The target is the aminoglycoside-2''-adenylyltransferase, an enzyme that inactivates aminoglycoside antibiotics: MDELARRQLASIAEVLAVAGAGGIPVWLRGGWAMDFQLGTVTRPHLDVDWYCWRDDADRLADLLLARGWLPDPRMPVESQLDLFAADVEVSFAYLGRDAVGRPTVGAGSWVGTPLPAGMLDAPPGRIGPLTAPTISVAAQIEFKQMYPVWMPERPRRPKDADDLARLRAGPAQADPRRARP
The starting binder is a 71-residue minibinder of three helices: MKFTKEEAEEIIEEIEEAFKKAYEKYHKETGEFSEKDLEKLLKRLEKYLRLFLKEGELSKEKVKKILKLFQ

Predicted structure:
């Protein structure tokens, strides 16, 4: 495991401790959500991505800044909280609720847009000693499948095909690079 | 690790200016600039910088790292 991945995992442990102490629900998303559900670090990740409820966002930010985290001025959207944990980029996309309590995009121009069914109902993922809530594997697959539909002018990302294969294969077969006993 | 009151204010001003410049650069280029959001972010940043200066948790090396992050 490389040095950046260790610092990213340390940031994950810190979020879990801070959010847990504050009673703030959080869920991993993106590449680390995949790895936690698969039980291993499958590839390098550029950042650490989460969801949190919009109503919790200011309090979560205050708690993390009190720990020495810094706001990231370069992220262009009001729909997420973007922070540095030292040099690790960490984001929290905001969730809202519809009239029956289902999760939606929580801020920005897409506020109110439904998110995948059951996204927040998955069992937590685990890597080594860390246990973290994540979005469901089904939601992760849906997001990766829908990227070409949402962004038709962008080239298909090679990592998304690999990630889809990993997610469909499951934990025992997620990373052929894993050292053999 | 202690800064004088004058050094502390200079450090805060320098960090806030770097933050503001980075914010303006990225959000004006993308068309997502919000003066209200910038003011909220700066206010929050200043609160915790002052806390860390008061508690001796903000070294000269950490200041340099913060400024580099905001470039």
């Amino acid at each position: 495991m490389d040095e950046l991945a260790r610092r990213q995992l340390a940031s994950i442990a810190e979020v879990l401790a801070v959010a847990g102490a504050g009673g703030i629900p959080v869920w991993l998303r993106g590449g680390w959500a995949m790895d936690f559900q698969l039980g291993t670090v499958t590839r390098p990740h550029l950042d650490v991505d989460w969801y949190c409820w919009r109503d919790d966002a200011d309090r979560l930010a205050d708690l993390l800044l009190a720990r020495g985290w810094l706001p990231d001025p370069r992220m262009p959207v009001e729909s997420q909280l973007d922070l540095f944990a030292a040099d690790v980029e960490v984001s929290f996309a905001y969730l809202g609720r519809d009239a029956v309590g289902r999760p939606t995009v929580g801020a920005g121009s897409w506020v109110g847009t439904p998110l995948p069914a059951g996204m927040l109902d998955a069992p937590p993922g685990r890597i080594g000693p860390l246990t973290a809530p994540t979005i469901s594997v089904a939601a992760q697959i849906e997001f990766k499948q829908m990227y070409p539909v949402w962004m038709p002018e962008r080239p298909r990302r090679p990592k998304d095909a690999d990630d889809l294969a990993r997610l469909r294969a499951g934990p025992a077969q997620a990373d052929p690079r894993r050292a053999r006993p | 690790m202690k800064f004088t009151k004058e050094e502390a204010e200079e450090i805060i001003e320098e960090i806030e200016e770097a933050f503001k410049k980075a914010y303006e650069k990225y959000h004006k280029e993308t068309g997502e600039f919000s003066e209200k959001d910038l003011e909220k972010l700066l206010k929050r940043l200043e609160k915790y910088l002052r806390l860390f200066l008061k508690e001796g948790e903000l070294s000269k090396e950490k200041v340099k790292k913060i400024l580099k992050l905001f470039q």

The site on the target runs from a helix (Asp58, Ala61, Asp62, Leu65, Ala66, Arg67) into a loop rich in proline (Gly68 to Glu78), with Leu81 and Phe84 on neighboring strands and Ala86 and Asp87 just beyond. It therefore offers acidic side chains at one end and greasy, proline-lined surface at the other. In the starting model, the binder's helix 1 lays Phe19, Ala22 and Tyr23 against the target's Pro73. Helix 2 sets Arg44 between Asp58 and Asp62, and helix 3 brings Ile66, Leu69 and Phe70 to Leu70, Phe84 and their surroundings. Every structure and every outcome described here is a prediction model's reading of the interface, not a laboratory measurement.

What is modeled in the first candidate is leucine in place of Glu32 together with lysine in place of Leu69, and the pair appears to impair binding to the target severely. Glu32 sits in a loop and only grazes the target's Pro76, while Leu69, on helix 3, rests against Phe84 and Asp87. With both replacements the model no longer settles on a docked arrangement, so there are no new contacts to explain the loss. The starting design remains the current lead.

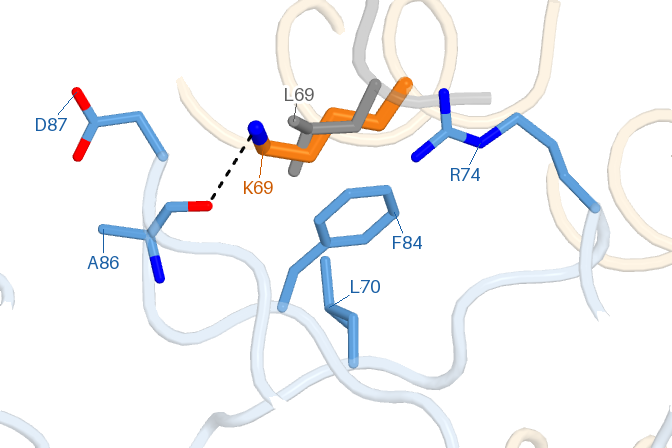
Lysine (orange) in place of Leu69 (gray) on the binder, with Leu70, Phe84 and Asp87 among the target residues in blue. Throughout, dashed lines are the polar contacts of just the one model drawn; the discussion ignores those that don't recur across predictions.

Serine in place of Asp37, glycine in place of Tyr48 and glutamine in place of Phe52, compared with the current lead, are together predicted to enhance affinity for the target by a wide margin. All three lie on helix 2. Tyr48 gives up its contacts with Asp62, Leu65 and Ala66, and Gly48 keeps only a faint touch on Leu65. Ser37 hydrogen-bonds to the backbone of Val77, and Gln52 to the backbone of Ala66. Nearby, the binder's Lys47 forms a salt bridge with Asp62. A likely contributor is that glutamine can hydrogen-bond where phenylalanine cannot, though the three changes are not separated. This triple variant becomes the current lead.

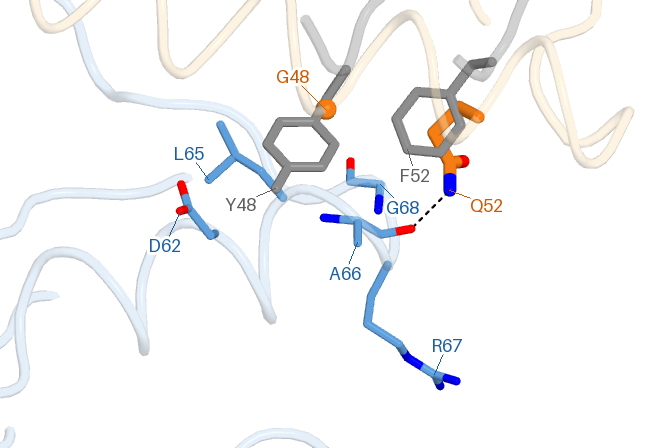
Glycine in place of Tyr48 and glutamine in place of Phe52, near target residues Asp62, Leu65, Ala66 and Gly68.

Under asparagine in place of Phe19, asparagine in place of Ser37 and valine in place of Leu69, the predicted affinity of this binder moves sharply downward. In the lead, Phe19 lies against Pro71 and Pro73, Ser37 holds the Val77 backbone, and Leu69 covers Phe84. The variant has no dependable docked model, so its contacts cannot be read. Swapping a large aromatic for a small polar side chain beside two prolines probably hurts, but the blame cannot be assigned. The lead stands.

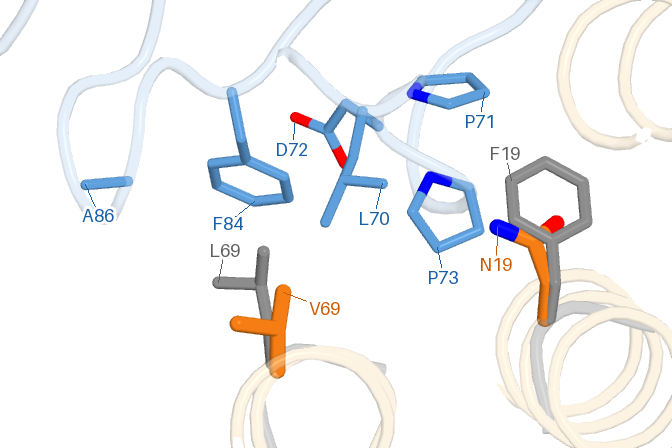
Asparagine in place of Phe19 and valine in place of Leu69, with target residues Pro71, Pro73 and Phe84.

Scored next: glycine in place of Leu45, arginine in place of Gly48 and serine in place of Lys62. Verdict: a large predicted loss. Leu45 sits against the target's Pro71, whereas Gly48 and Lys62 make only marginal contact, with Leu65 and Gly68. Again the model finds no trustworthy placement. Losing the whole hydrophobic side chain at 45 is a plausible cause, but the arginine and serine arrive with it. The lead is unchanged.

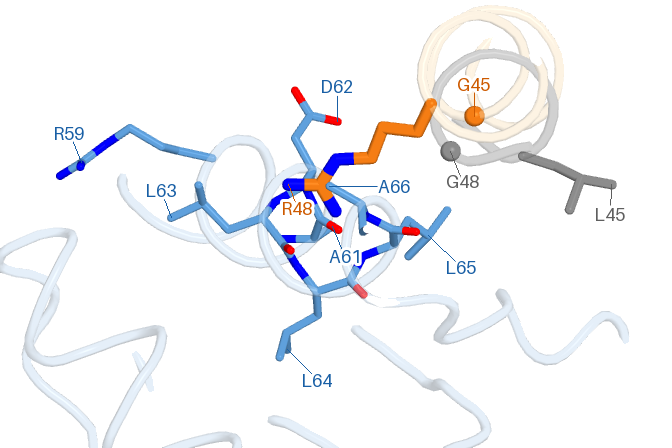
Glycine in place of Leu45 and arginine in place of Gly48, laid onto the earlier design's pose, near target residues Asp62, Leu65 and Ala66.

The next variant carries aspartate in place of Ser37 and tryptophan in place of Arg44 on the binder; its predicted affinity is decreased relative to the current lead. Asp37 still touches Val77 but loses the hydrogen bond to its backbone. Trp44 keeps Ala61 and Leu65 and adds Leu81, yet the salt bridge from Arg44 to Asp58 is gone. More greasy contact probably does not repay the lost charge pairing, although the change at 37 may share the cost. The lead is kept.

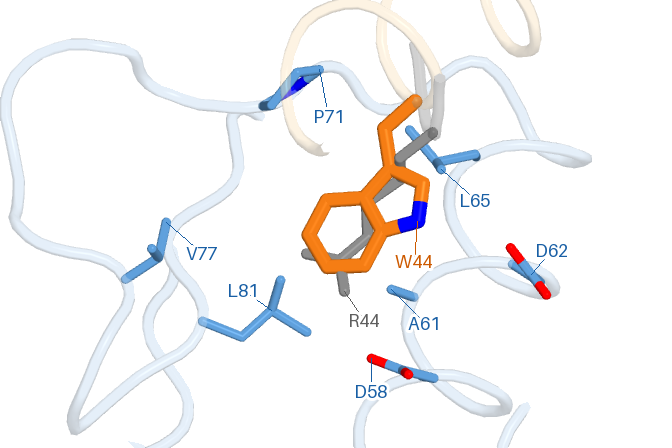
Tryptophan in place of Arg44, with target residues Asp58, Ala61, Leu65 and Leu81.

The variant with asparagine in place of Ser37, threonine in place of Gln52 and lysine in place of Leu69 has an affinity that probably sinks below the current lead. Asn37 rests on Val77 without the backbone hydrogen bond. Thr52 meets Ala66 but loses both the hydrogen bond to that residue's backbone and the contact with Gly68. Lys69, by contrast, stays against Phe84 and gains a hydrogen bond to the Ala86 backbone. The shorter threonine probably reaches less well than glutamine, but the three effects are not isolated. The lead is retained.

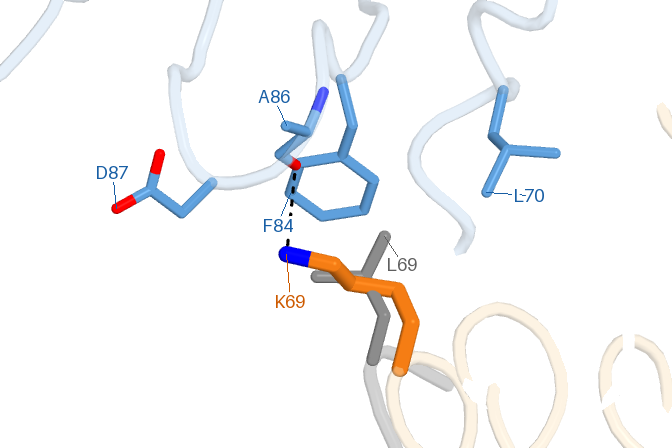
Lysine in place of Leu69, with target residues Phe84, Ala86 and Asp87.

What is modeled in this case is isoleucine in place of Glu57 with lysine in place of Leu69, and the pair appears to enhance binding to the target, a plain gain. Glu57, in the loop between helices 2 and 3, has no steady contact; Ile57 lies against the target's Arg67. Lys69 again keeps Phe84 and hydrogen-bonds to the Ala86 backbone. Gln52 now bonds to the backbones of Leu65 and Trp69 instead of Ala66, and Lys62 to that of Gly68. The added polar contacts probably help, though neither replacement can claim the gain alone. This design becomes the current lead.

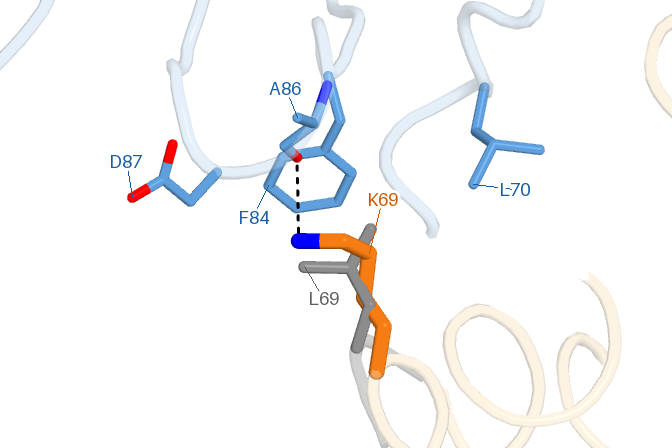
Lysine in place of Leu69, shown with target residues Leu70, Phe84 and Ala86.

Asparagine in place of Lys40 and asparagine in place of Leu41, compared with the current lead, are predicted to reduce affinity for the target greatly. Lys40 only brushes Asp58, and Asn40 makes no steady contact. Leu41 sits against Val77; Asn41 leaves it for a slight touch on Pro71. A hydrogen bond to Glu78 passes from Ser37 to Ser34. Polar asparagine probably suits the greasy Val77 poorly, but Lys40 changes too. The lead stays in place.

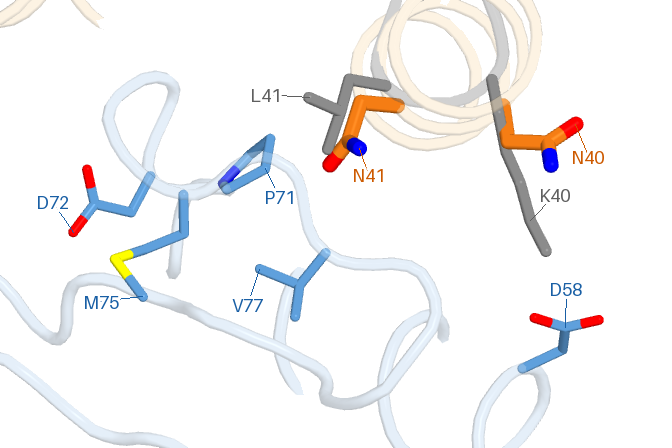
Asparagine in place of Lys40 and of Leu41, with target residues Asp58, Pro71 and Val77.

Under asparagine in place of Leu41, valine in place of Leu45 and valine in place of Ile66, the predicted affinity again moves sharply downward. All three positions keep their partners: Val77 for 41, Pro71 for 45 and Leu70 for 66. The only listed loss is contact between the binder's Phe70 and the target's Leu70. That seems too little to explain so large a drop. The lead is not replaced.

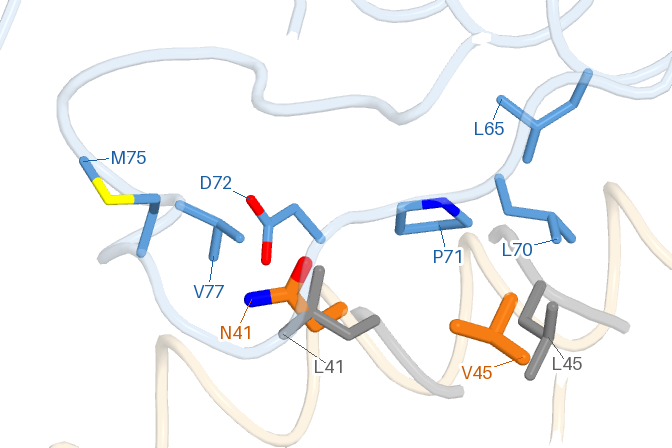
Asparagine in place of Leu41 and valine in place of Leu45, near target residues Leu70, Pro71 and Val77.

Scored here: leucine in place of Glu32 and isoleucine in place of Val63. Verdict: neutral by prediction. Neither position has a steady contact with the target before or after, which fits the lack of effect. The lead is carried forward unaltered.

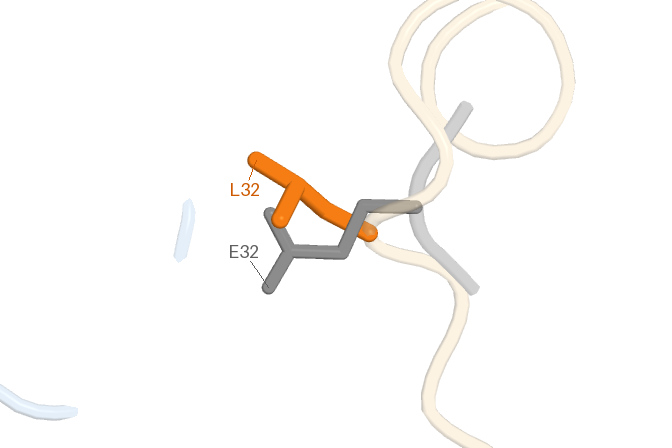
Leucine in place of Glu32, with no target residue close enough to be drawn.

Another variant places threonine at Ile12, asparagine at Leu41 and valine at Leu45 on the binder; its predicted affinity is greatly decreased relative to the current lead. Position 12, on helix 1, touches nothing on the target in either form. Asn41 shifts from Val77 to Pro71, while Val45 stays on Pro71. Placing a polar side chain at 41 is again a reasonable suspect, with the other two changes unresolved. The lead remains.

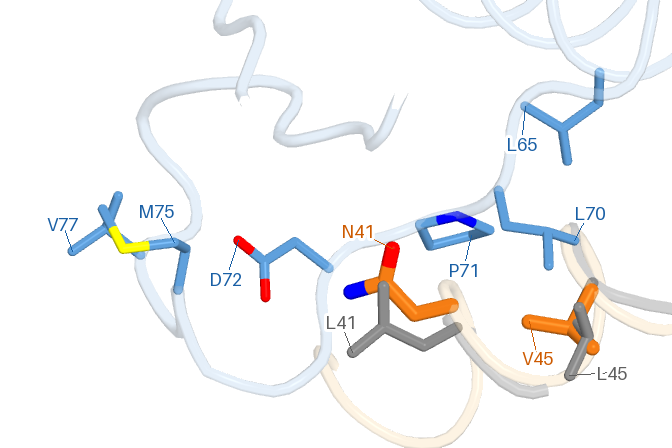
Valine in place of Leu45 and asparagine in place of Leu41, with target residues Pro71, Asp72 and Val77.

The variant with leucine in place of Ala22, methionine in place of Tyr23 and leucine in place of Gln52 has an affinity that probably sinks far below the current lead. Ala22 and Tyr23 both lie against Pro73, and Gln52 holds the backbones of Leu65 and Trp69 while touching Gly68. The model gives no reliable docking for the variant. Leucine cannot make glutamine's hydrogen bonds, which may matter, but all three sites are disturbed at once. The lead holds.

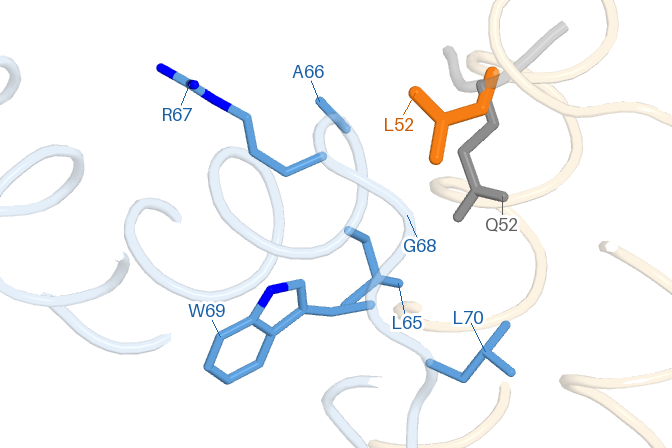
Leucine in place of Gln52, laid onto the earlier design's pose, near target residues Leu65, Gly68 and Trp69.

What is modeled now is leucine in place of Glu32 with valine in place of Ile66, and it appears to leave binding to the target essentially unaffected. Position 32 is still free of the target. Val66 keeps the contact with Leu70, as one might expect of a slightly smaller hydrophobic side chain. His27 gains a hydrogen bond to the Arg74 backbone without visible benefit. The lead is not displaced.

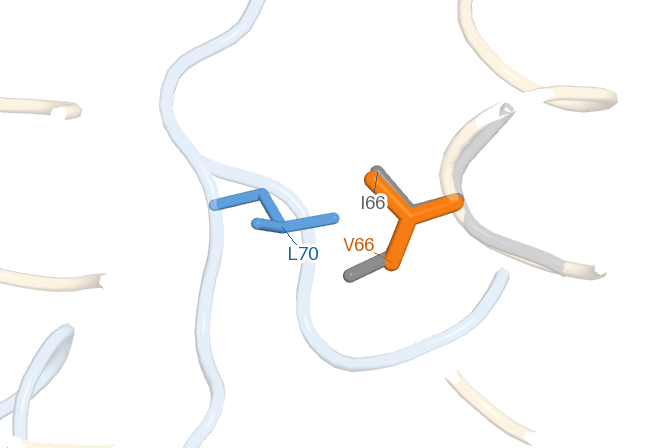
Valine in place of Ile66, beside target residue Leu70.

Tryptophan in place of His27, threonine in place of Lys40 and isoleucine in place of Lys69, compared with the current lead, are predicted to reduce affinity for the target. His27 lightly touches Pro73 and Arg74; Trp27 has no steady contact. Thr40 trades a brush with Asp58 for contact with Val77. Ile69 still covers Phe84 but cannot make the hydrogen bond to the Ala86 backbone that Lys69 provides, a probable part of the loss. The lead is preserved.

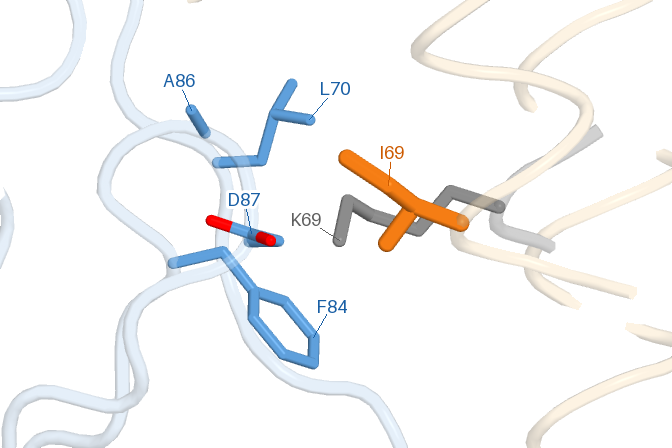
Isoleucine in place of Lys69, with target residues Phe84, Ala86 and Asp87.

Under phenylalanine in place of Arg44, asparagine in place of Ile57 and asparagine in place of Lys62, the predicted affinity moves far downward. Phe44 touches Asp58 and Ala61 but has no charge to pair with the aspartate. Asn57 gives up Arg67 for a faint touch on Ala66, and Asn62 loses the hydrogen bond to the Gly68 backbone. Three useful contacts weaken together, which probably explains the size of the drop without ranking them. The lead persists.

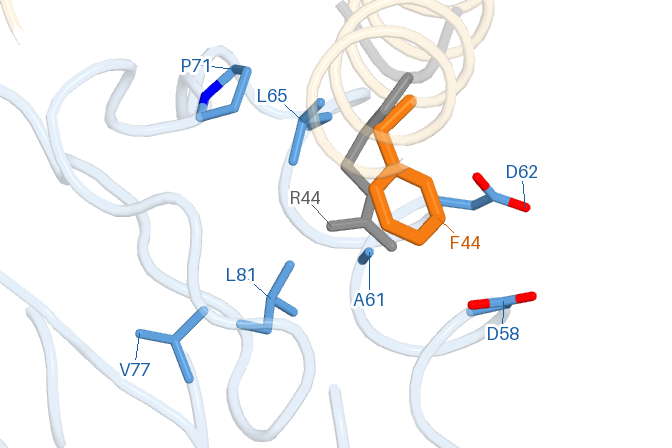
Phenylalanine in place of Arg44, with target residues Asp58, Ala61 and Leu81.

Scored: lysine in place of Tyr26 and leucine in place of Arg44. Verdict: a predicted loss. Lys26 still rests on the target's Arg74. Leu44 keeps Ala61 and reaches Leu65, but the salt bridge with Asp58 disappears, as does the hydrogen bond from Ser37 to Glu78. The missing charge pairing is the likelier reason, though the change at 26 could contribute. The lead is again left as it was.

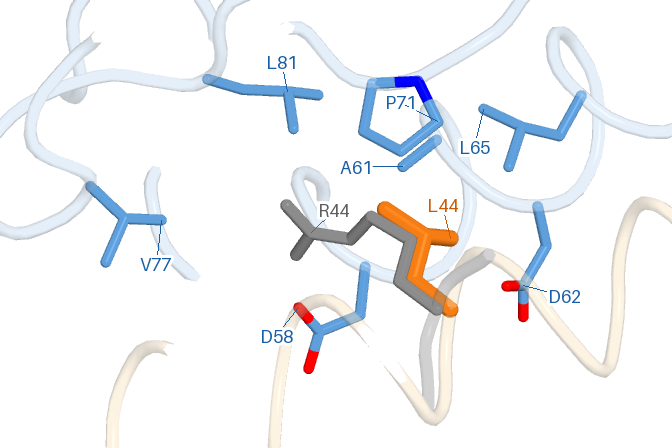
Leucine in place of Arg44, near target residues Asp58, Ala61, Leu65 and Leu81.

The best design overall is therefore the one with Ser37, Gly48, Gln52, Ile57 and Lys69, predicted to be far better than the start: MKFTKEEAEEIIEEIEEAFKKAYEKYHKETGEFSEKSLEKLLKRLEKGLRLQLKEGILSKEKVKKILKKFQ

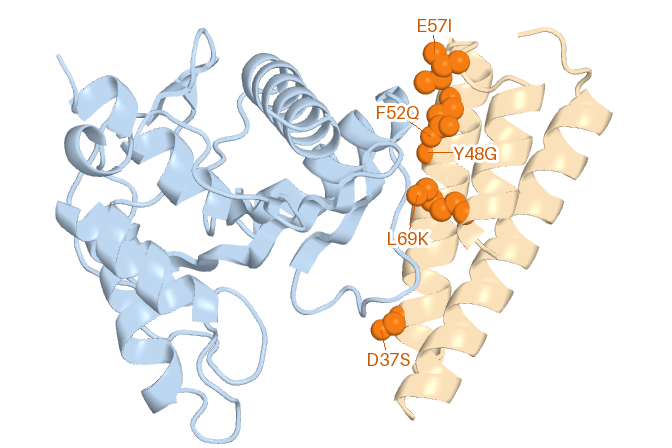
The whole final complex, target pale blue and binder pale orange, with the side chains that differ from the start as orange spheres.

Taken together, the predictions favor a binder that matches this site's two characters. Toward the acidic helix, they favor positive charge: Arg44 pairs with Asp58 and Lys47 with Asp62. Tryptophan, phenylalanine and leucine at 44 all lose the salt bridge and all accompany losses, though never as the only change. Along the proline-rich loop, they favor hydrophobic side chains, with Phe19, Ala22, Tyr23 and Leu45 on Pro71 and Pro73, and Leu41 on Val77. Asparagine at 41 appears in three strongly losing candidates, always with company, so it is best avoided but not proven guilty. At 66, valine seems an acceptable stand-in for isoleucine.

Where the target exposes backbone, side chains that can hydrogen-bond look useful: Gln52 at Leu65 and Trp69, Lys62 at Gly68, and Lys69 at Ala86. Threonine or leucine at 52 comes with a loss each time. Lys69 needs more caution, since it appears in two losing candidates as well as in the lead, and its value may depend on its surroundings. Ile57 on Arg67 is promising but arrived together with Lys69. Position 32, which lacks steady contact in the final design, seems free to vary there. Above all, the predictions advise against giving up charge at 44 or greasy contact at 41 for side chains that merely still touch the target.